Nanobody variants against a Prolixibacter DUF4348 domain-containing protein

Target sequence: MGLLWLGLPGCHTKKEAVNASKTGQEETVTTKSKNKTVEDFDQFYNRFHADSTFQMSRLRFPIEGASVDVDGTEKWTKQNWLIMKTKIYDIDTTQYKVTYHKTPTEFTQHVWLPDTGFSSQIRFELVGKKWYLVYCLDENL

Starting nanobody, numbered sequentially rather than by an antibody scheme: QLQLVESGGGLVQAGGSMRLSCAASRNIRGFPVGWHRQAPGKQRELVAKILLGRTDYADSVKGRFTISRDNTKNTVYLQMNSLKVEDTAVYYCAADTPLNPGPYWGQGTQVTVSS

Predicted complex (target, then binder):
């Protein structure tokens, strides 16, 4: 009877070896990091949904994907962009289905109403040291 | 940015009719759109909603209210017939988008039904 290999793959990836220890140091003096600091995704993501001017600055046109409905398909432009205000974590999952996937350089999210043509798919990517929205497929079929 | 502006509210006698409009600042075809209302001292409640060609209504207004949409004007309507004093409320339009499935709300329009 013994099958229990349940090893936790505790080795998943390193513990985060994250001891990111670079511990900050902050020079209160005025300038600070002239060094490169790769932008943290979670801080970017929170600000992206809270500040519409910041959001617009992080749309990397031409954005791949499109806005699609029963009358046709339009490519994204600054004029037709709808400001996003709801983070994927805050969507009501008793009504919507939601999935997302995060890597060190990419975040994808998908929201839809079952059995309808109402959905969105979005991808953010780290470009250089900053995060940008690079793909958006918005469907209302 | 999406703005929704309701209009058409006002005073009406019981038994009368009134049509509310919700004008959107951008194309809202294919979005779920609903009318909600809030009477004094009560919670906001869904009154009617439309998604594509499907409509759904609160039991208290079935047969009296009709939601419809004119996509060429980016406008959704609520036709209210056989009004009753208990229909008195501020009426709000709300639309979901796939990028924001928590709704955008209008500012509301007051409907007052006098006996």
């Amino acid at each position: 009877m013994g099958l229990l290999w349940l090893g936790l793959p505790g080795c998943h990836t390193k513990k985060e070896a994250v001891n990111a220890s670079k511990t900050g140091q902050e020079e209160t003096v005025t300038t600070k990091s002239k060094n490169k600091t790769v932008e943290d995704f979670d801080q970017f993501y929170n600000r992206f949904h809270a500040d519409s001017t910041f959001q617009m600055s992080r749309l990397r046109f031409p954005i791949e994907g499109a806005s699609v409905d029963v009358d046709g398909t339009e490519k994204w432009t600054k004029q037709n962009w709808l400001i996003m205000k709801t983070k994927i974590y805050d969507i009501d999952t008793t009504q919507y289905k939601v999935t997302y996937h995060k890597t060190p350089t990419e975040f994808t999210q998908h929201v839809w109403l079952p059995d309808t043509g109402f959905s969105s798919q979005i991808r953010f990517e780290l470009v250089g040291k900053k995060w940008y929205l690079v793909y958006c497929l918005d469907e209302n079929l | 940015q999406l703005q929704l502006v309701e209009s058409g509210g006002g005073l009406v006698q019981a038994g009368g009719s009134m049509r509310l409009s919700c004008a959107a600042s951008r194309n809202i075809r294919g979005f779920p759109v609903g009318w909600h209302r809030q009477a004094p001292g009560k919670q906001r409640e869904l009154v009617a909603k439309i998604l594509l060609g499907r409509t759904d209504y609160a039991d208290s207004v079935k047969g009296r209210f009709t939601i419809s949409r004119d996509n060429t004007k980016n406008t959704v309507y609520l036709q209210m017939n056989s009004l009753k004093v208990e229909d008195t409320a501020v009426y709000y339009c709300a639309a979901d988008t796939p990028l924001n499935p928590g709704p955008y709300w209008g500012q509301g329009t007051q409907v007052t039904v006098s006996s």

All structures and outcomes here are computed predictions, not measurements.

1. The nanobody's asparagine 100 goes to leucine. Asn100 hydrogen-bonds to the target's Ile83 and Thr86 backbone and Thr86 side chain, and rests against Lys85. It would seem that the substitution leaves predicted affinity lower. No reliable pose emerges, perhaps because leucine's side chain cannot make those bonds.

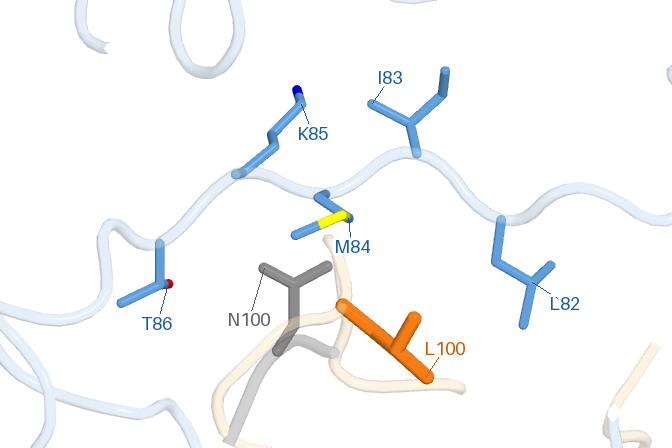
Asparagine 100 (gray) to leucine (orange), with target Ile83, Lys85 and Thr86 in blue. Throughout, dashed lines are the polar contacts of just the one model drawn; only those that persist from model to model count as bonds in the text.

2. Aspartate 96 goes to asparagine, and proline 98 to serine. Asp96 hydrogen-bonds to target Tyr96; Pro98 contacts target Phe118, Asp138 and Asn140, its backbone bonding to Ser120. The prediction for the pair: a neutral change, not carried forward. Asn96 only grazes Tyr96, while Ser98 hydrogen-bonds to target Asp138, Asn140 and the Ser119 backbone, so gains and losses may cancel.

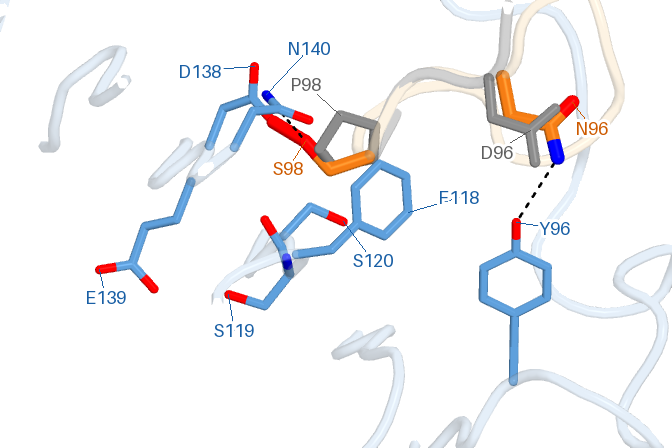
Aspartate 96 to asparagine and proline 98 to serine, with target Tyr96, Ser119 and Asp138.

3. Proline 101, which lies against target Ile91 and Tyr96, goes to methionine. Given this substitution, the mutant is expected to fall short of the running best. It cannot be placed with confidence; a long, flexible chain probably replaces the compact ring poorly.

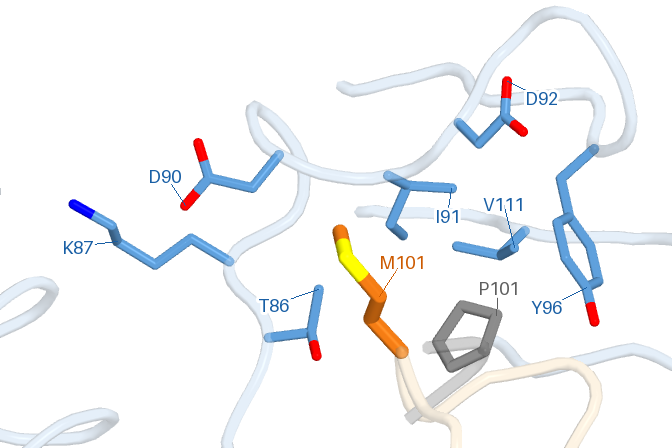
Proline 101 to methionine, overlaid on the earlier pose, with target Ile91 and Tyr96.

4. Leucine 52, in contact with target Leu141, goes to arginine. In silico, this should raise affinity, and the mutant becomes the running best. Arg52 hydrogen-bonds to target Asn140 and the Leu141 backbone, suggesting that the end of the target chain suits a long hydrogen-bond donor. The binder's Arg29 backbone also bonds to Asn140, and its Phe31 meets target Phe118.

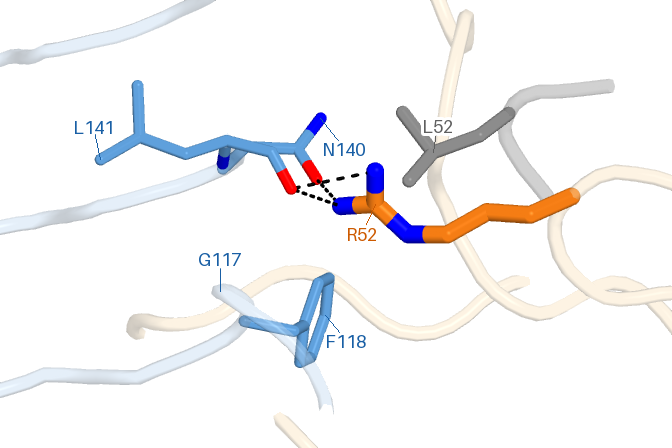
Leucine 52 to arginine, with target Asn140 and Leu141.

5. Glycine 102, which just brushes target Thr86, goes to aspartate. Were the binder to take this on, the predicted result would be weaker binding. Asp102 finds no lasting partner, and binder Phe31 leaves target Phe118. In this pose, the added charge seems to earn nothing.

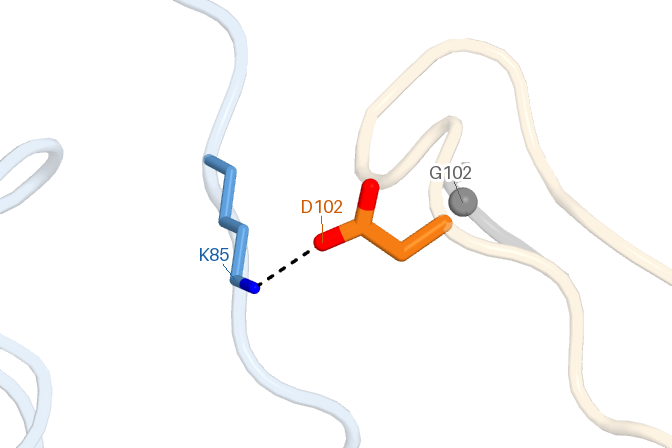
Glycine 102 to aspartate near target Lys85, with the old binder overlaid on the new pose.

6. Proline 98 goes to tyrosine. Pro98 sits against target Phe118, Ser119 and Asp138, its backbone bonded to Ser120. It would seem that tyrosine leaves predicted affinity far lower. No dependable pose is found; the aromatic ring may be too large so close to the target's strands.

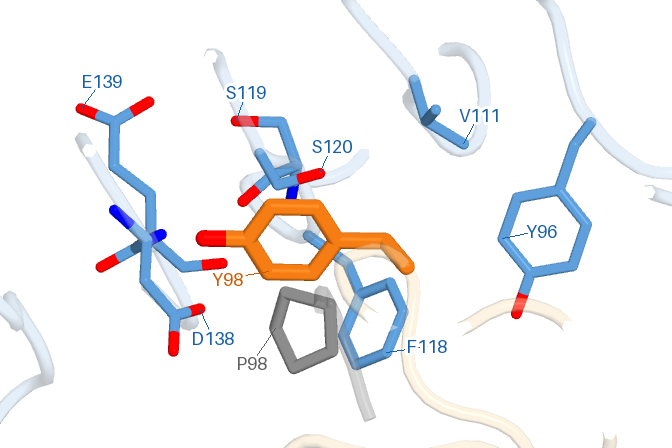
Proline 98 to tyrosine, overlaid on the earlier pose, with target Phe118, Ser120 and Asp138.

7. Glycine 102, at the edge of target Thr86, goes to tyrosine. The computed verdict: a large setback. The pose is too uncertain to explain it, though bulk or lost backbone freedom could be responsible.

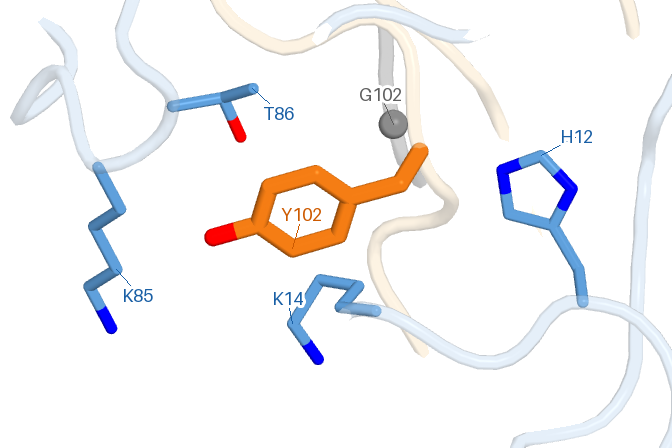
Glycine 102 to tyrosine, with target Lys85 and Thr86.

8. In CDR1, proline 32, which leans on target Phe118, goes to leucine. Given this substitution, the mutant is expected to surpass the running best, and replaces it. The pose shifts: Leu32 reaches target Gln95, and binder Leu51 and Arg52 take over Phe118, while binder Phe31 loses target Phe118 and Asn140. The benefit may come from this reseating as much as from leucine's own contact.

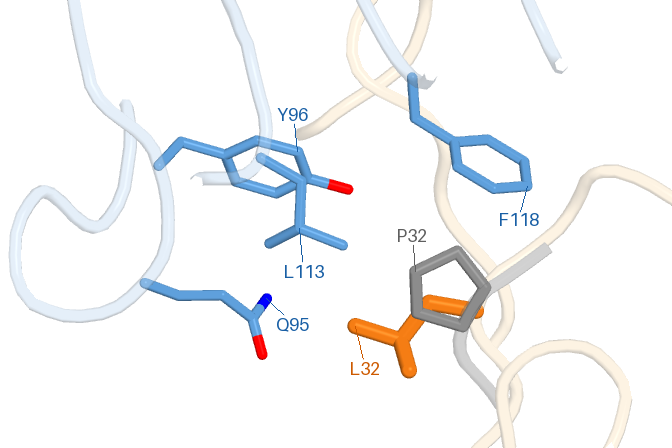
Proline 32 to leucine, with target Gln95 and Phe118.

9. Asparagine 100, now only skimming target Leu82, Ile83 and Met84, goes to serine. In silico, this should lower affinity. Ser100 hydrogen-bonds to the Ile83 backbone, but the binder moves, losing Asp96 and Pro98 packing against target Tyr96, and Pro98 against target Val111. The new bond probably does not repay those losses.

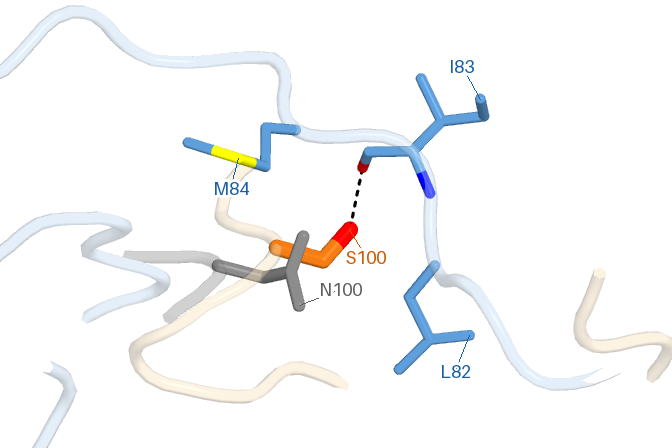
Asparagine 100 to serine, with target Leu82, Ile83 and Met84.

10. Glycine 102, whose backbone now hydrogen-bonds to target Thr86, again goes to aspartate. Were the binder to adopt it here, predicted binding would improve, so it is kept. Asp102 settles against Thr86, binder Leu32 replaces Arg52 on target Phe118, and Arg52 packs against target Val70 and Asn140. The shift that came with Leu32 plausibly lets aspartate reach a partner it lacked in mutant 5.

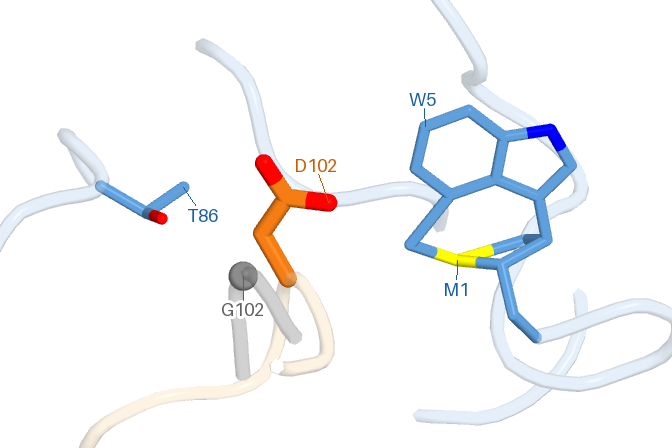
Glycine 102 to aspartate, with target Met1, Trp5 and Thr86.

11. Leucine 99 goes to arginine, and asparagine 100 to glutamate. Leu99 contacts target Met84, Ser120, Ile122 and Cys136; Asn100 lies loosely along target Leu82 to Lys85. The prediction for the pair: an improvement, and both are carried forward. Arg99 keeps most of that packing, adds target Trp81 and Leu82, bonds to the Leu82 backbone and forms a salt bridge with target Asp138. Glu100 hydrogen-bonds to the target's Lys85 and Thr86 backbone and Thr86 side chain. Arginine's aliphatic stem appears to stand in for leucine, and a carboxylate suits backbone amides, but neither substitution can be credited alone.

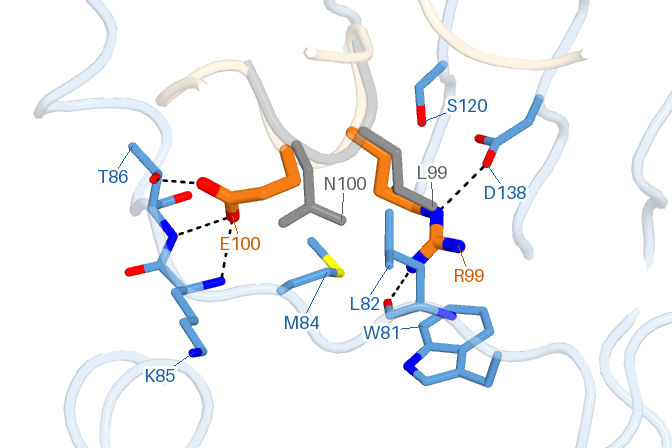
Leucine 99 to arginine and asparagine 100 to glutamate, with target Trp81, Lys85, Thr86 and Asp138.

12. Proline 98, now nestled among target Tyr96, Val111 and Phe118 to Ser120, goes to isoleucine. It would seem that this leaves modelled affinity much lower. Ile98 keeps most of those neighbours and adds target Trp112, but the pose shifts. Binder Asp96 loses its bond to Tyr96, and Arg99 its packing against target Trp81 and Leu82. The branched side chain may wedge CDR3 out of place.

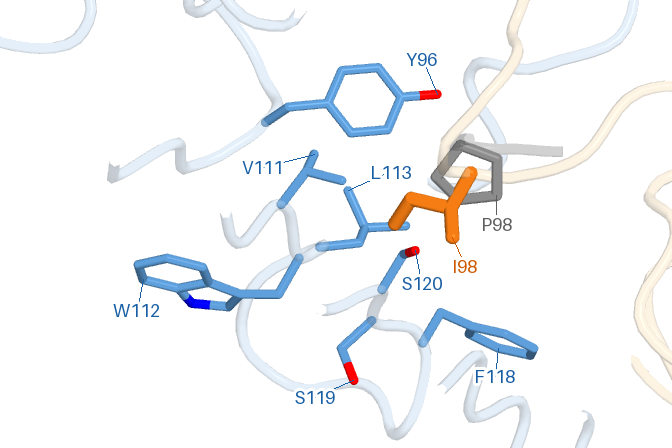
Proline 98 to isoleucine near target Val111, Trp112 and Phe118, with the old binder overlaid on the new pose.

13. Aspartate 96 goes to valine, and arginine 99 to tryptophan. Asp96 bonds to target Tyr96, while Arg99 links target Asp138 and the Leu82 backbone amid hydrophobic neighbours. Given both substitutions, the mutant is expected to fall far short of the running best. No convincing pose results. Valine cannot keep the hydrogen bond, nor tryptophan the salt bridge, and either loss could matter.

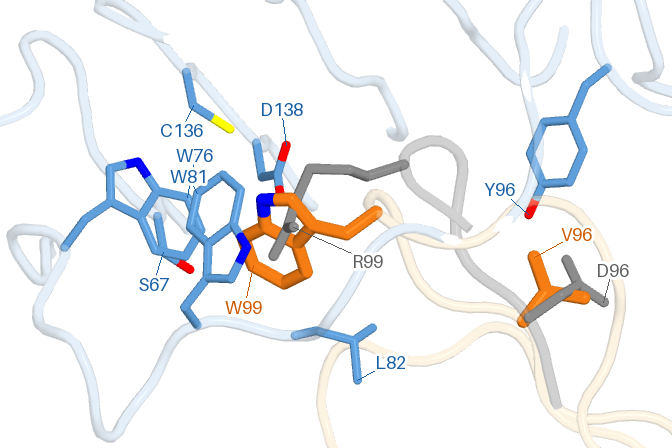
Aspartate 96 to valine and arginine 99 to tryptophan, overlaid on the earlier pose, with target Trp81, Tyr96 and Asp138.

14. Proline 101, still against target Ile91 and Tyr96, goes to alanine. In silico, this should lower affinity sharply. Ala101 keeps only Tyr96 and the binder shifts, losing the Asp96 bond and Pro98 packing to that same tyrosine. Since methionine also fares worse, proline probably both fits this patch and braces the loop.

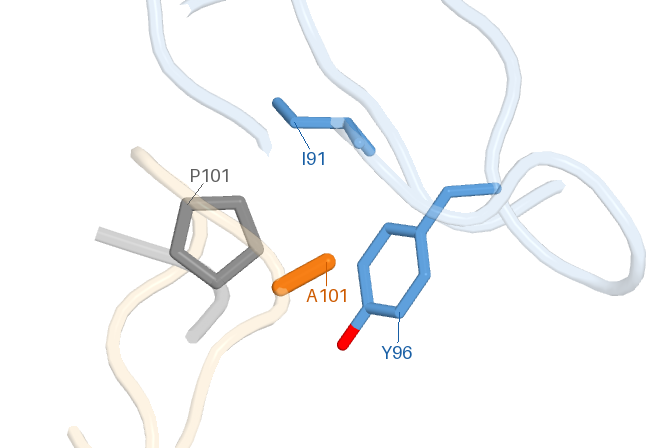
Proline 101 to alanine near target Ile91 and Tyr96, with the old binder overlaid on the new pose.

15. Glycine 30, in glancing contact with target Phe118 and Asn140, goes to asparagine. Were the binder to take this on, binding would be expected to improve, making this the running best. Asn30 packs against and hydrogen-bonds to target Asp69 and Asn140. Its amide, both donor and acceptor, apparently outweighs the loss of binder Arg29's backbone bond to Asn140.

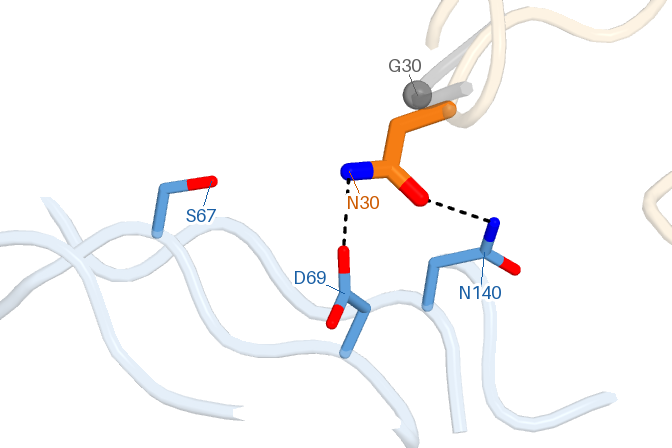
Glycine 30 to asparagine, with target Asp69 and Asn140.

16. Arginine 52 goes to alanine. Arg52 lies along target Asn140 and Leu141, bonding to the latter's backbone. It would seem that the truncation leaves predicted affinity lower. Ala52 scarcely reaches Asn140, and binder Asn30 loses its hold there too. As the comparison with leucine suggests, this position seems to need both reach and a polar tip.

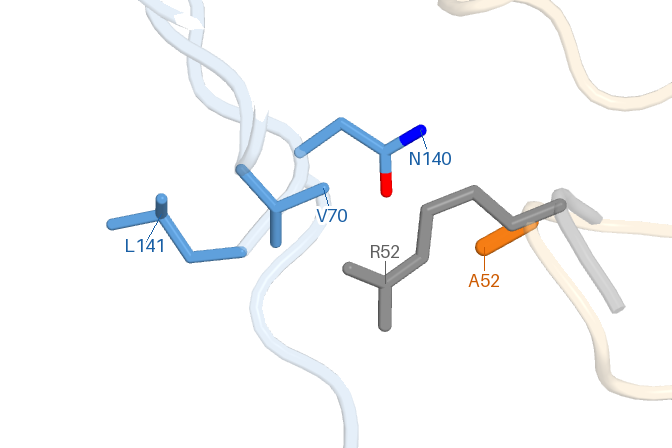
Arginine 52 to alanine, with target Val70, Asn140 and Leu141.

The best design overall is mutant 15, carrying Asn30, Leu32, Arg52, Arg99, Glu100 and Asp102. It is predicted to bind far better than the starting nanobody, with a confidently modelled interface.

Final sequence: QLQLVESGGGLVQAGGSMRLSCAASRNIRNFLVGWHRQAPGKQRELVAKILRGRTDYADSVKGRFTISRDNTKNTVYLQMNSLKVEDTAVYYCAADTPREPDPYWGQGTQVTVSS

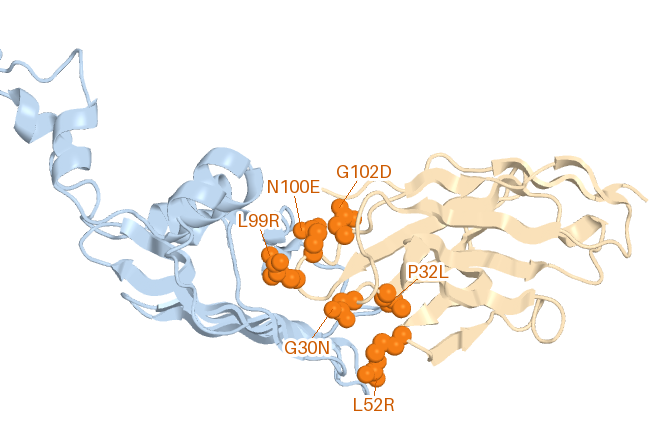
The final complex, with the target pale blue, the binder pale orange and the substituted side chains as orange spheres.

The predictions favor a binder anchored by CDR3. They prefer compact, rigid prolines at 98, against target Tyr96, Val111 and Phe118, and at 101, against target Ile91 and Tyr96, with binder Asp96 bonding to that tyrosine. Between the prolines they favor a pair tested only together: a long cation at 99 reaching target Asp138, and a hydrogen-bond acceptor at 100 for the target's Lys85–Thr86 backbone. Around this core, they reward an amide at 30 bridging target Asp69 and Asn140, leucine at 32 beside target Phe118, and arginine at 52 on the end of the target chain.

They disfavor bulk at 98, methionine or alanine at 101, leucine or serine at 100, tyrosine at 102, truncation at 52, and hydrophobic replacements at 96 and 99 together. Aspartate at 102 is favored only once Leu32 is present, so a rejected substitution can deserve another look after the pose changes.